# Minibinder variants against dihydropteroate synthase

The target was dihydropteroate synthase from Bacillaceae, an enzyme of folate synthesis.

Target sequence: MIILDPGIGFAKTAKQNLEVMNQLEQIKSLDYPVLLGTSRKRFIGQVLGTEVDERMEGTGATVCLGITKGCEIVRVHDVLPISRMAKMMDAMLQIGDQ

The site centred on a target strand running through I73, V74, R75 and V76. Nearby lay the target's nonpolar M1, I3 and P33, and a helical surface carrying V79, S83, K87 and D90. The starting binder, 87 residues long, paired its fourth strand with the target strand and rested its second helix on the nonpolar patch.

Starting design: EESRLTAPPPSGPNPGLAAFRPLTPERRARYERLAARLRARGATVTLPDPDDPDGYSEAELPAAVFFEFADEILEAVGGRIIIEEEQ

Folding the sequences together gives this model.
């Protein structure tokens, strides 16, 4: 079983992490499950001007974008609030598919 | 451009798993059967009350067990999987 991890926040600048987020469809085109690990990472704080404990909303935004681009698995610290954001995103996407 | 794609990095134990899609009766039955197999491998699996409007489950399992069953978990849940980060 191969699961792809784009390596967000690993050996990358903030701009490079944002570029990878915009290119997740290309990673999904390899037809493997994708695990997205963005939670509370530094690039979020660099964009928002926030400390690690104030990055939940930014984390949620990256998770929702990843969902629209096909990522199946997310690794997060703030499980309950992020799961609620993901449920809303999936509900919206499922209506579009039907 | 597929630059910078890496293999999934090894990470520490993966002690939590939450599946958040509403569980249809068919998906719940599949996940209950999978949960029994996961428990036989030492996982702790908690399924939500069928009347719970949040409709998700939690599991605690070693990362190796998650990788062994990952495609079955993805198929049974039919949606997004949330893994709790280690901290």
């Amino acid at each position: 079983m191969i699961i792809l991890d784009p390596g967000i926040g690993f050996a990358k600048t903030a701009k490079q992490n944002l570029e990878v987020m915009n290119q997740l469809e290309q990673i999904k085109s390899l037809d493997y499950p994708v695990l997205l690990g963005t939670s509370r990472k530094r690039f979020i704080g660099q964009v928002l001007g926030t400390e690690v404990d104030e990055r939940m909303e930014g984390t949620g935004a990256t998770v929702c974008l990843g969902i629209t681009k096909g990522c199946e698995i997310v690794r997060v610290h703030d499980v309950l609030p992020i799961s609620r954001m993901a449920k809303m995103m999936d509900a919206m996407l499922q209506i579009g598919d039907q | 451009e597929e630059s910078r794609l890496t293999a999934p990095p090894p990470s520490g134990p993966n002690p939590g798993l939450a599946a958040f899609r509403p569980l249809t009766p068919e998906r719940r039955a599949r996940y209950e059967r999978l949960a029994a197999r996961l428990r036989a491998r030492g996982a702790t699996v908690t399924l939500p009350d069928p009347d719970d409007p949040d409709g998700y489950s939690e599991a605690e399992l070693p990362a190796a067990v998650f990788f062994e069953f990952a495609d079955e978990i993805l198929e049974a849940v039919g949606g997004r999987i949330i893994i709790e980060e280690e901290q």

All structures here, and every gain, loss or tie, were computed rather than measured. Each variant was made from and compared with the working design, the best one so far. Residues belong to the binder unless marked as the target's.

## F to L at position 67, D to E at 71, E to V at 84

The variant with L67, E71 and V84, scored against the target, showed a predicted loss in affinity. Helix residues F67 and D71 had rested on target I3 and M1, and strand residue E84 on target V79. No reliable pose emerged to explain the loss, and the starting design was kept.

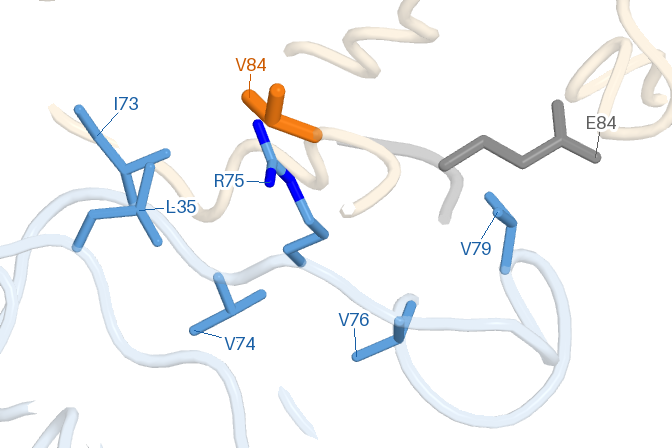
E to V at position 84, overlaid on the earlier pose near target V76 and V79, with the old side chain gray, the new orange and target residues blue. Here and below, any dashes link polar atoms that lie close in one sampled model; the description keeps to bonds found in a majority of the models.

## A to V at position 70, D to E at 71, E to V at 84

Upon mutation to V70, E71 and V84, the complex was predicted to form more readily. E71 still met target M1, and V84 offered target V79 a nonpolar partner. V70 only grazed target M1 and I3, but the pose shifted, and E58 and E60 gained hydrogen bonds to target S83, which may have helped. This became the working design.

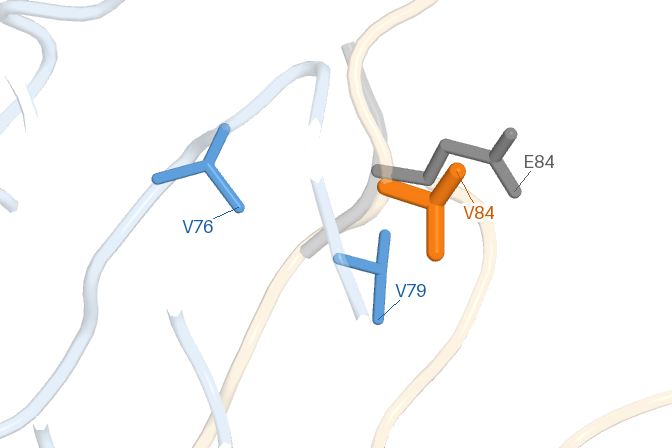
E to V at position 84, with target V76 and V79.

## L to F at position 5, T to I at 6, E to D at 60

F5, I6 and D60 gave a worse predicted binder, in a different pose. First-strand positions 5 and 6 had no steady target contact before or after. E60, in the third strand, had touched target V79 and hydrogen-bonded to target S83; aspartate did neither, perhaps being too short.

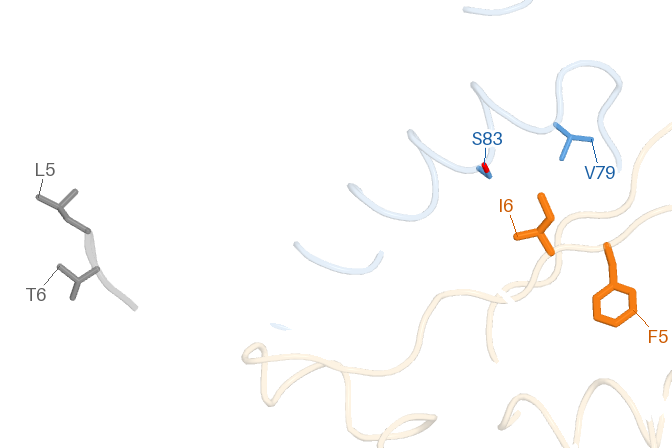
L to F at position 5 and T to I at 6, with target V79 and S83.

## P to S at position 8, G to S at 16, A to Y at 63

With S8, S16 and Y63 in place, predicted binding stayed about level. In a shifted pose, loop residue S8 gained a backbone hydrogen bond to target Y32, and helix residue Y63 leaned on target R75, while loop position 16 lost its faint contacts. The added contacts brought no clear benefit, and the working design stood.

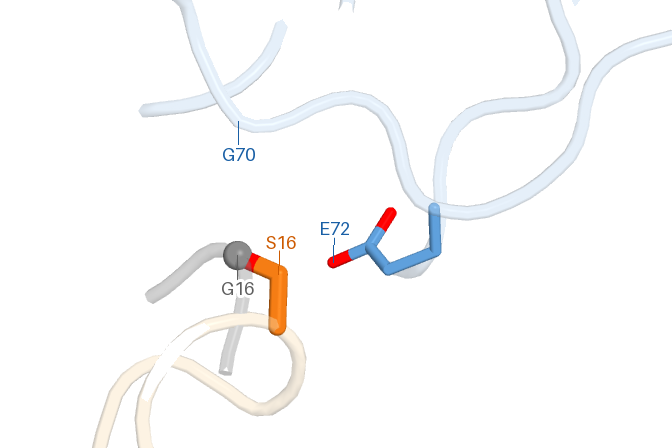
G to S at position 16, with target G70 and E72.

## E to Y at position 60, F to M at 66, I to Y at 83

The variant with Y60, M66 and Y83 showed a large predicted loss in affinity and no dependable pose. It gave up E60's hydrogen bond to target S83 and helix residue F66's ring against target I3 and I73. Strand residue I83 had nestled among target L35, I73 and R75, where tyrosine may have been too bulky.

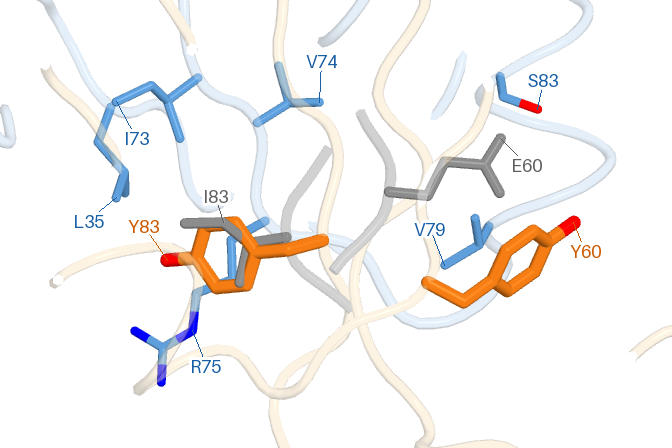
I to Y at position 83 and E to Y at 60, with target L35, I73, R75 and S83.

## E to V at position 58, E to D at 71, I to V at 81

Upon mutation to V58, D71 and V81, the complex was predicted to form far less readily. Valine could not replace E58's hydrogen bond to target S83, and the other mutations shortened side chains touching target M1 and I73. Without a trustworthy pose, the cause remained uncertain.

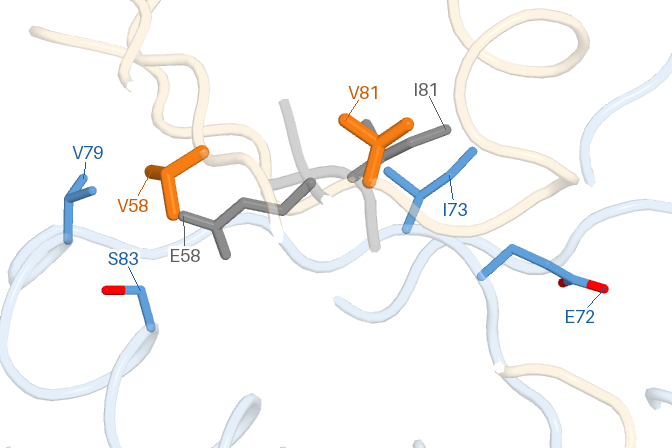
I to V at position 81 and E to V at 58, with target I73 and S83.

## S to I at position 3, T to I at 6, F to L at 67

I3, I6 and L67 gave a better predicted binder. Position 3 still made no steady contact, but as the pose shifted, I6 reached target V79. L67 settled against target M1 and I3, whereas F67 had only brushed target L35. V70 gained target I3, and Y56 moved from target K87 and D90 to S83, while E58 lost its hydrogen bond.

Closer nonpolar packing plausibly explained the gain. I6 and L67 had each appeared in a losing variant, so their value seemed to depend on context. All three mutations were carried forward.

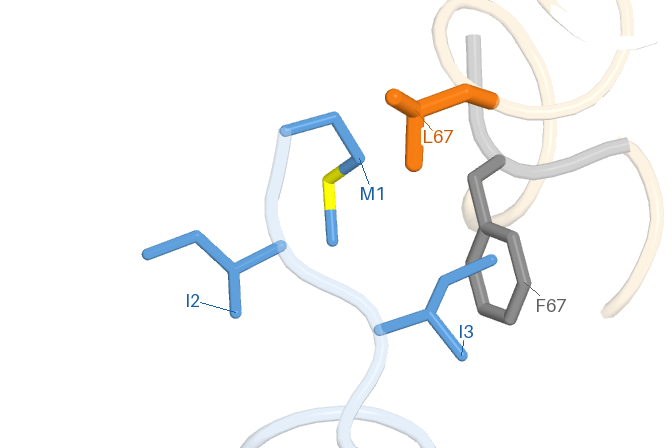
F to L at position 67, with target M1, I2 and I3.

## Y to T at position 56, R to V at 80, E to Q at 85

With T56, V80 and Q85 in place, predicted binding fell and the pose shifted. T56 lost target S83. Loop residues R80 and E85 had formed salt bridges with target D90 and R75, respectively, and R80 had also hydrogen-bonded to the backbone of target C71. Their neutral replacements kept much of the packing but none of these bonds, suggesting that charge mattered.

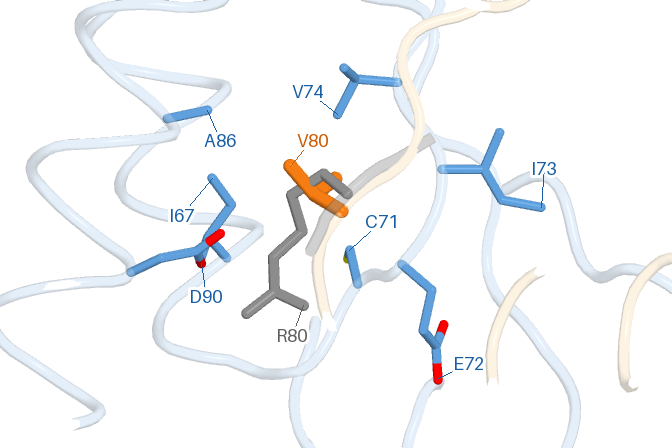
R to V at position 80, with target I67, C71, E72 and D90.

## P to E at position 13, E to V at 85, E to D at 86

The variant with loop mutations E13, V85 and D86 showed a predicted loss in affinity. V85 kept its packing and backbone pairing but, like glutamine, could not form the salt bridge to target R75. Position 86 lost a backbone hydrogen bond to target H77, position 13 a faint touch on target Q98, and F66 its packing.

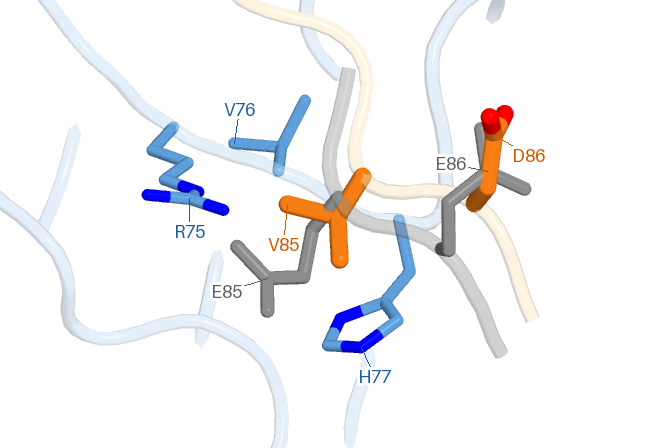
E to V at position 85 and E to D at 86, with target R75, V76 and H77.

## P to E at position 15, L to P at 17, E to D at 86

Upon mutation to E15, P17 and D86, the complex was predicted to form about as readily. Loop residue P17 lay against target A91, Q94 and I95, where leucine had hardly reached. This may have offset position 15 leaving target Q94, position 86 losing its hydrogen bond, and Y56 leaving target S83. The mutations were not adopted.

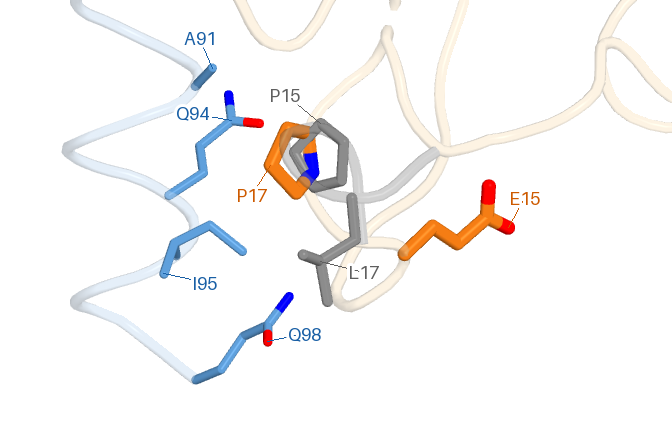
L to P at position 17 and P to E at 15, with target A91, Q94 and I95.

## I to E at position 6, F to L at 66, L to I at 74

E6, L66 and I74 gave a much worse predicted binder, with a shifted pose. E6 traded packing on target V79 for a likely repulsion from target D5. The smaller L66 lost target I3 and I73. Helix residue I74 kept target P33 and E72 and added I73, so the other two mutations seemed likelier causes.

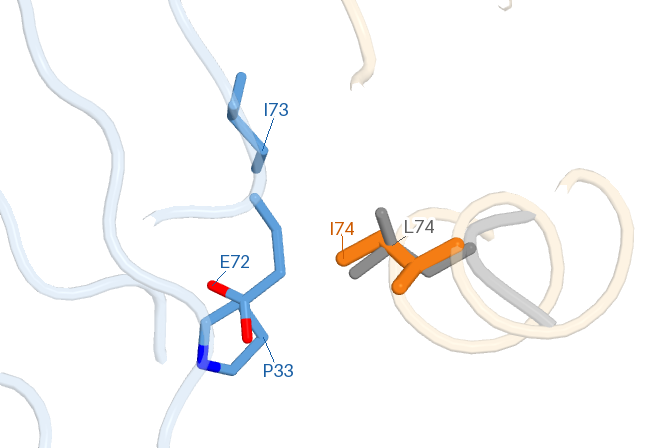
L to I at position 74, with target P33, E72 and I73.

## G to D at position 12, R to N at 80, E to W at 85

With D12, N80 and W85 in place, predicted binding fell sharply, and no pose was convincing. Loop residue G12 had only skimmed target Q94. Removing the charges that paired with target D90 and R75 was a more plausible cause.

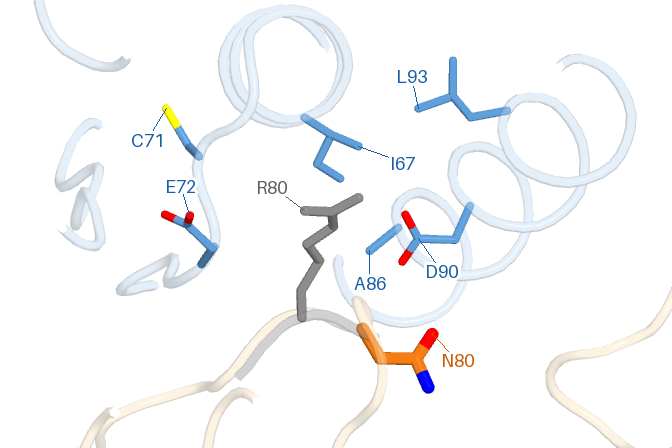
R to N at position 80, overlaid on the earlier pose near target I67, E72 and D90.

## S to H at position 11, E to M at 71, R to G at 80

The variant with H11, M71 and G80 showed a predicted loss in affinity. Loop position 11 stayed out of steady contact, and M71 added target P33 to its contact with M1. G80 lost arginine's salt bridge and hydrogen bond. Neighbouring I81 gained packing but lost its backbone bonds to target E72 and V74, suggesting that flexible glycine loosened the strand pairing.

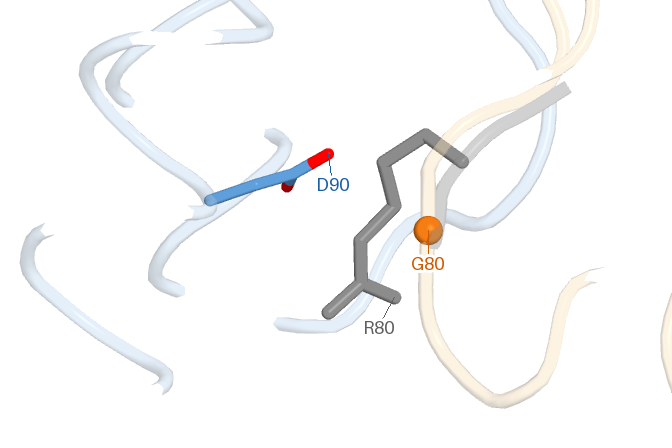
R to G at position 80, with target D90.

## L to F at position 5, G to D at 16, G to S at 78

Upon mutation to F5, D16 and S78, the complex was predicted to form more readily. Positions 5 and 16 lacked steady contacts before and after. Loop residue S78 made a backbone hydrogen bond to target Q94, which glycine had only grazed. Serine may have steadied the loop, although its effect was not isolated. This became the working design.

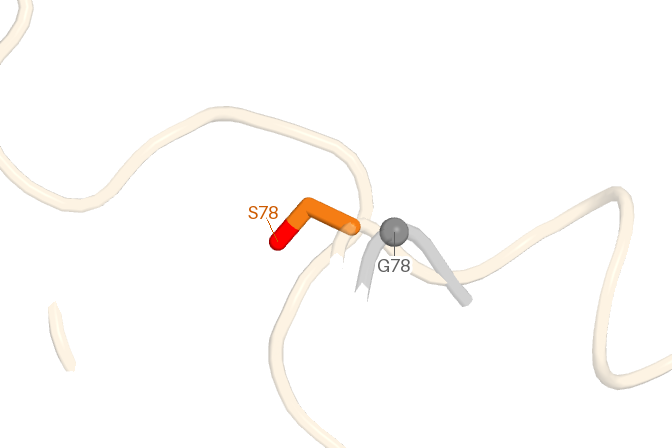
G to S at position 78, with no target residue near enough to draw.

## F to D at position 20, D to L at 54, R to W at 80

D20, L54 and W80 gave a worse predicted binder. Loop position 20 lost its packing on target A91 and Q94, and loop position 54 its salt bridge to target K87. W80 covered target I67, E72, A86 and D90, but bulk apparently could not replace arginine's polar bonds. The pose shifted, and S78's hydrogen bond also disappeared.

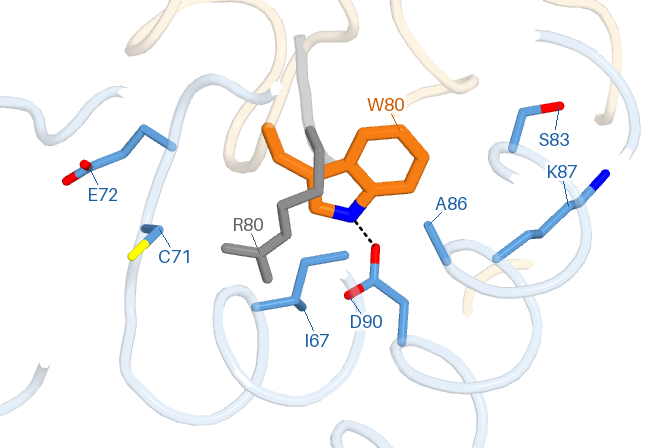
R to W at position 80, with target I67, E72, A86 and D90.

## L to V at position 74, R to F at 80, I to W at 83

With V74, F80 and W83 in place, predicted binding fell steeply, leaving no credible pose. V74 shortened the side chain facing target P33 and E72, and F80 removed the charge facing target D90. Tryptophan at 83, like tyrosine, may have crowded target I73 and R75.

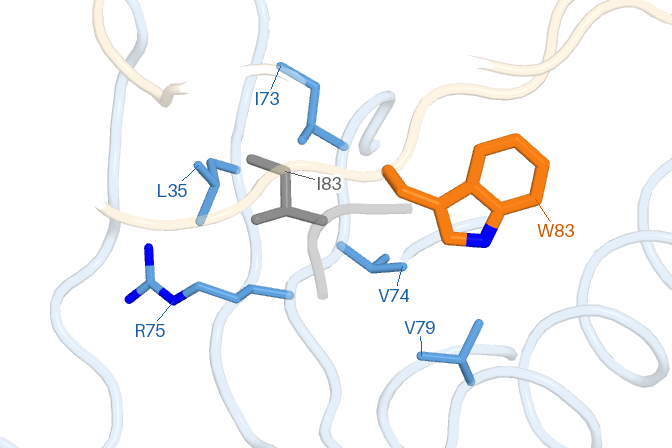
I to W at position 83, overlaid on the earlier pose near target I73, V74 and R75.

## The final design

The best design was the variant that added F5, D16 and S78, retaining I3, I6, L67, V70, E71 and V84 from earlier gains. It was predicted to bind far better than the start, with a confidently modelled interface.

Final design: EEIRFIAPPPSGPNPDLAAFRPLTPERRARYERLAARLRARGATVTLPDPDDPDGYSEAELPAAVFLEFVEEILEAVSGRIIIVEEQ

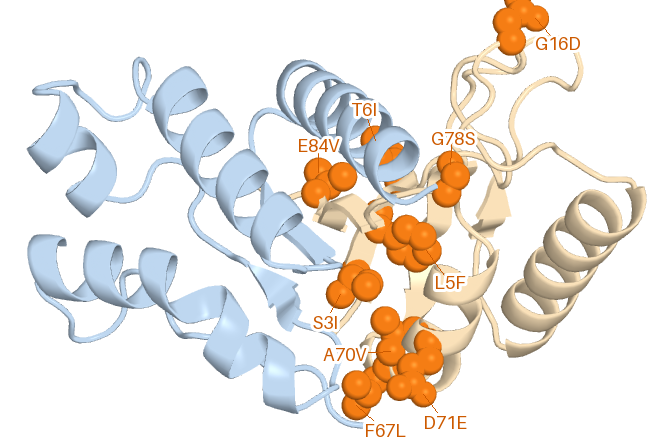
The final complex, with the target pale blue, the binder pale orange and side chains differing from the start as orange spheres.

## What the predictions favored

The modelled interface rested on backbone pairing of I81, I83 and E85 with target E72, V74 and V76. Around it, the predictions favored nonpolar side chains: F66, L67 and V70 on target M1, I3 and I73, L74 on target P33, and I6 and V84 on target V79. They also favored complementary charges, with R80 facing target D90, E85 facing target R75 and D54 facing target K87. F20 and S78 added contacts at target Q94.

Mutations always came in groups, so individual effects were inferred. The predictions argued against replacing R80 or E85 with neutral residues, removing the ring at 66, placing large aromatics at 83, or putting an acid at 6 near target D5.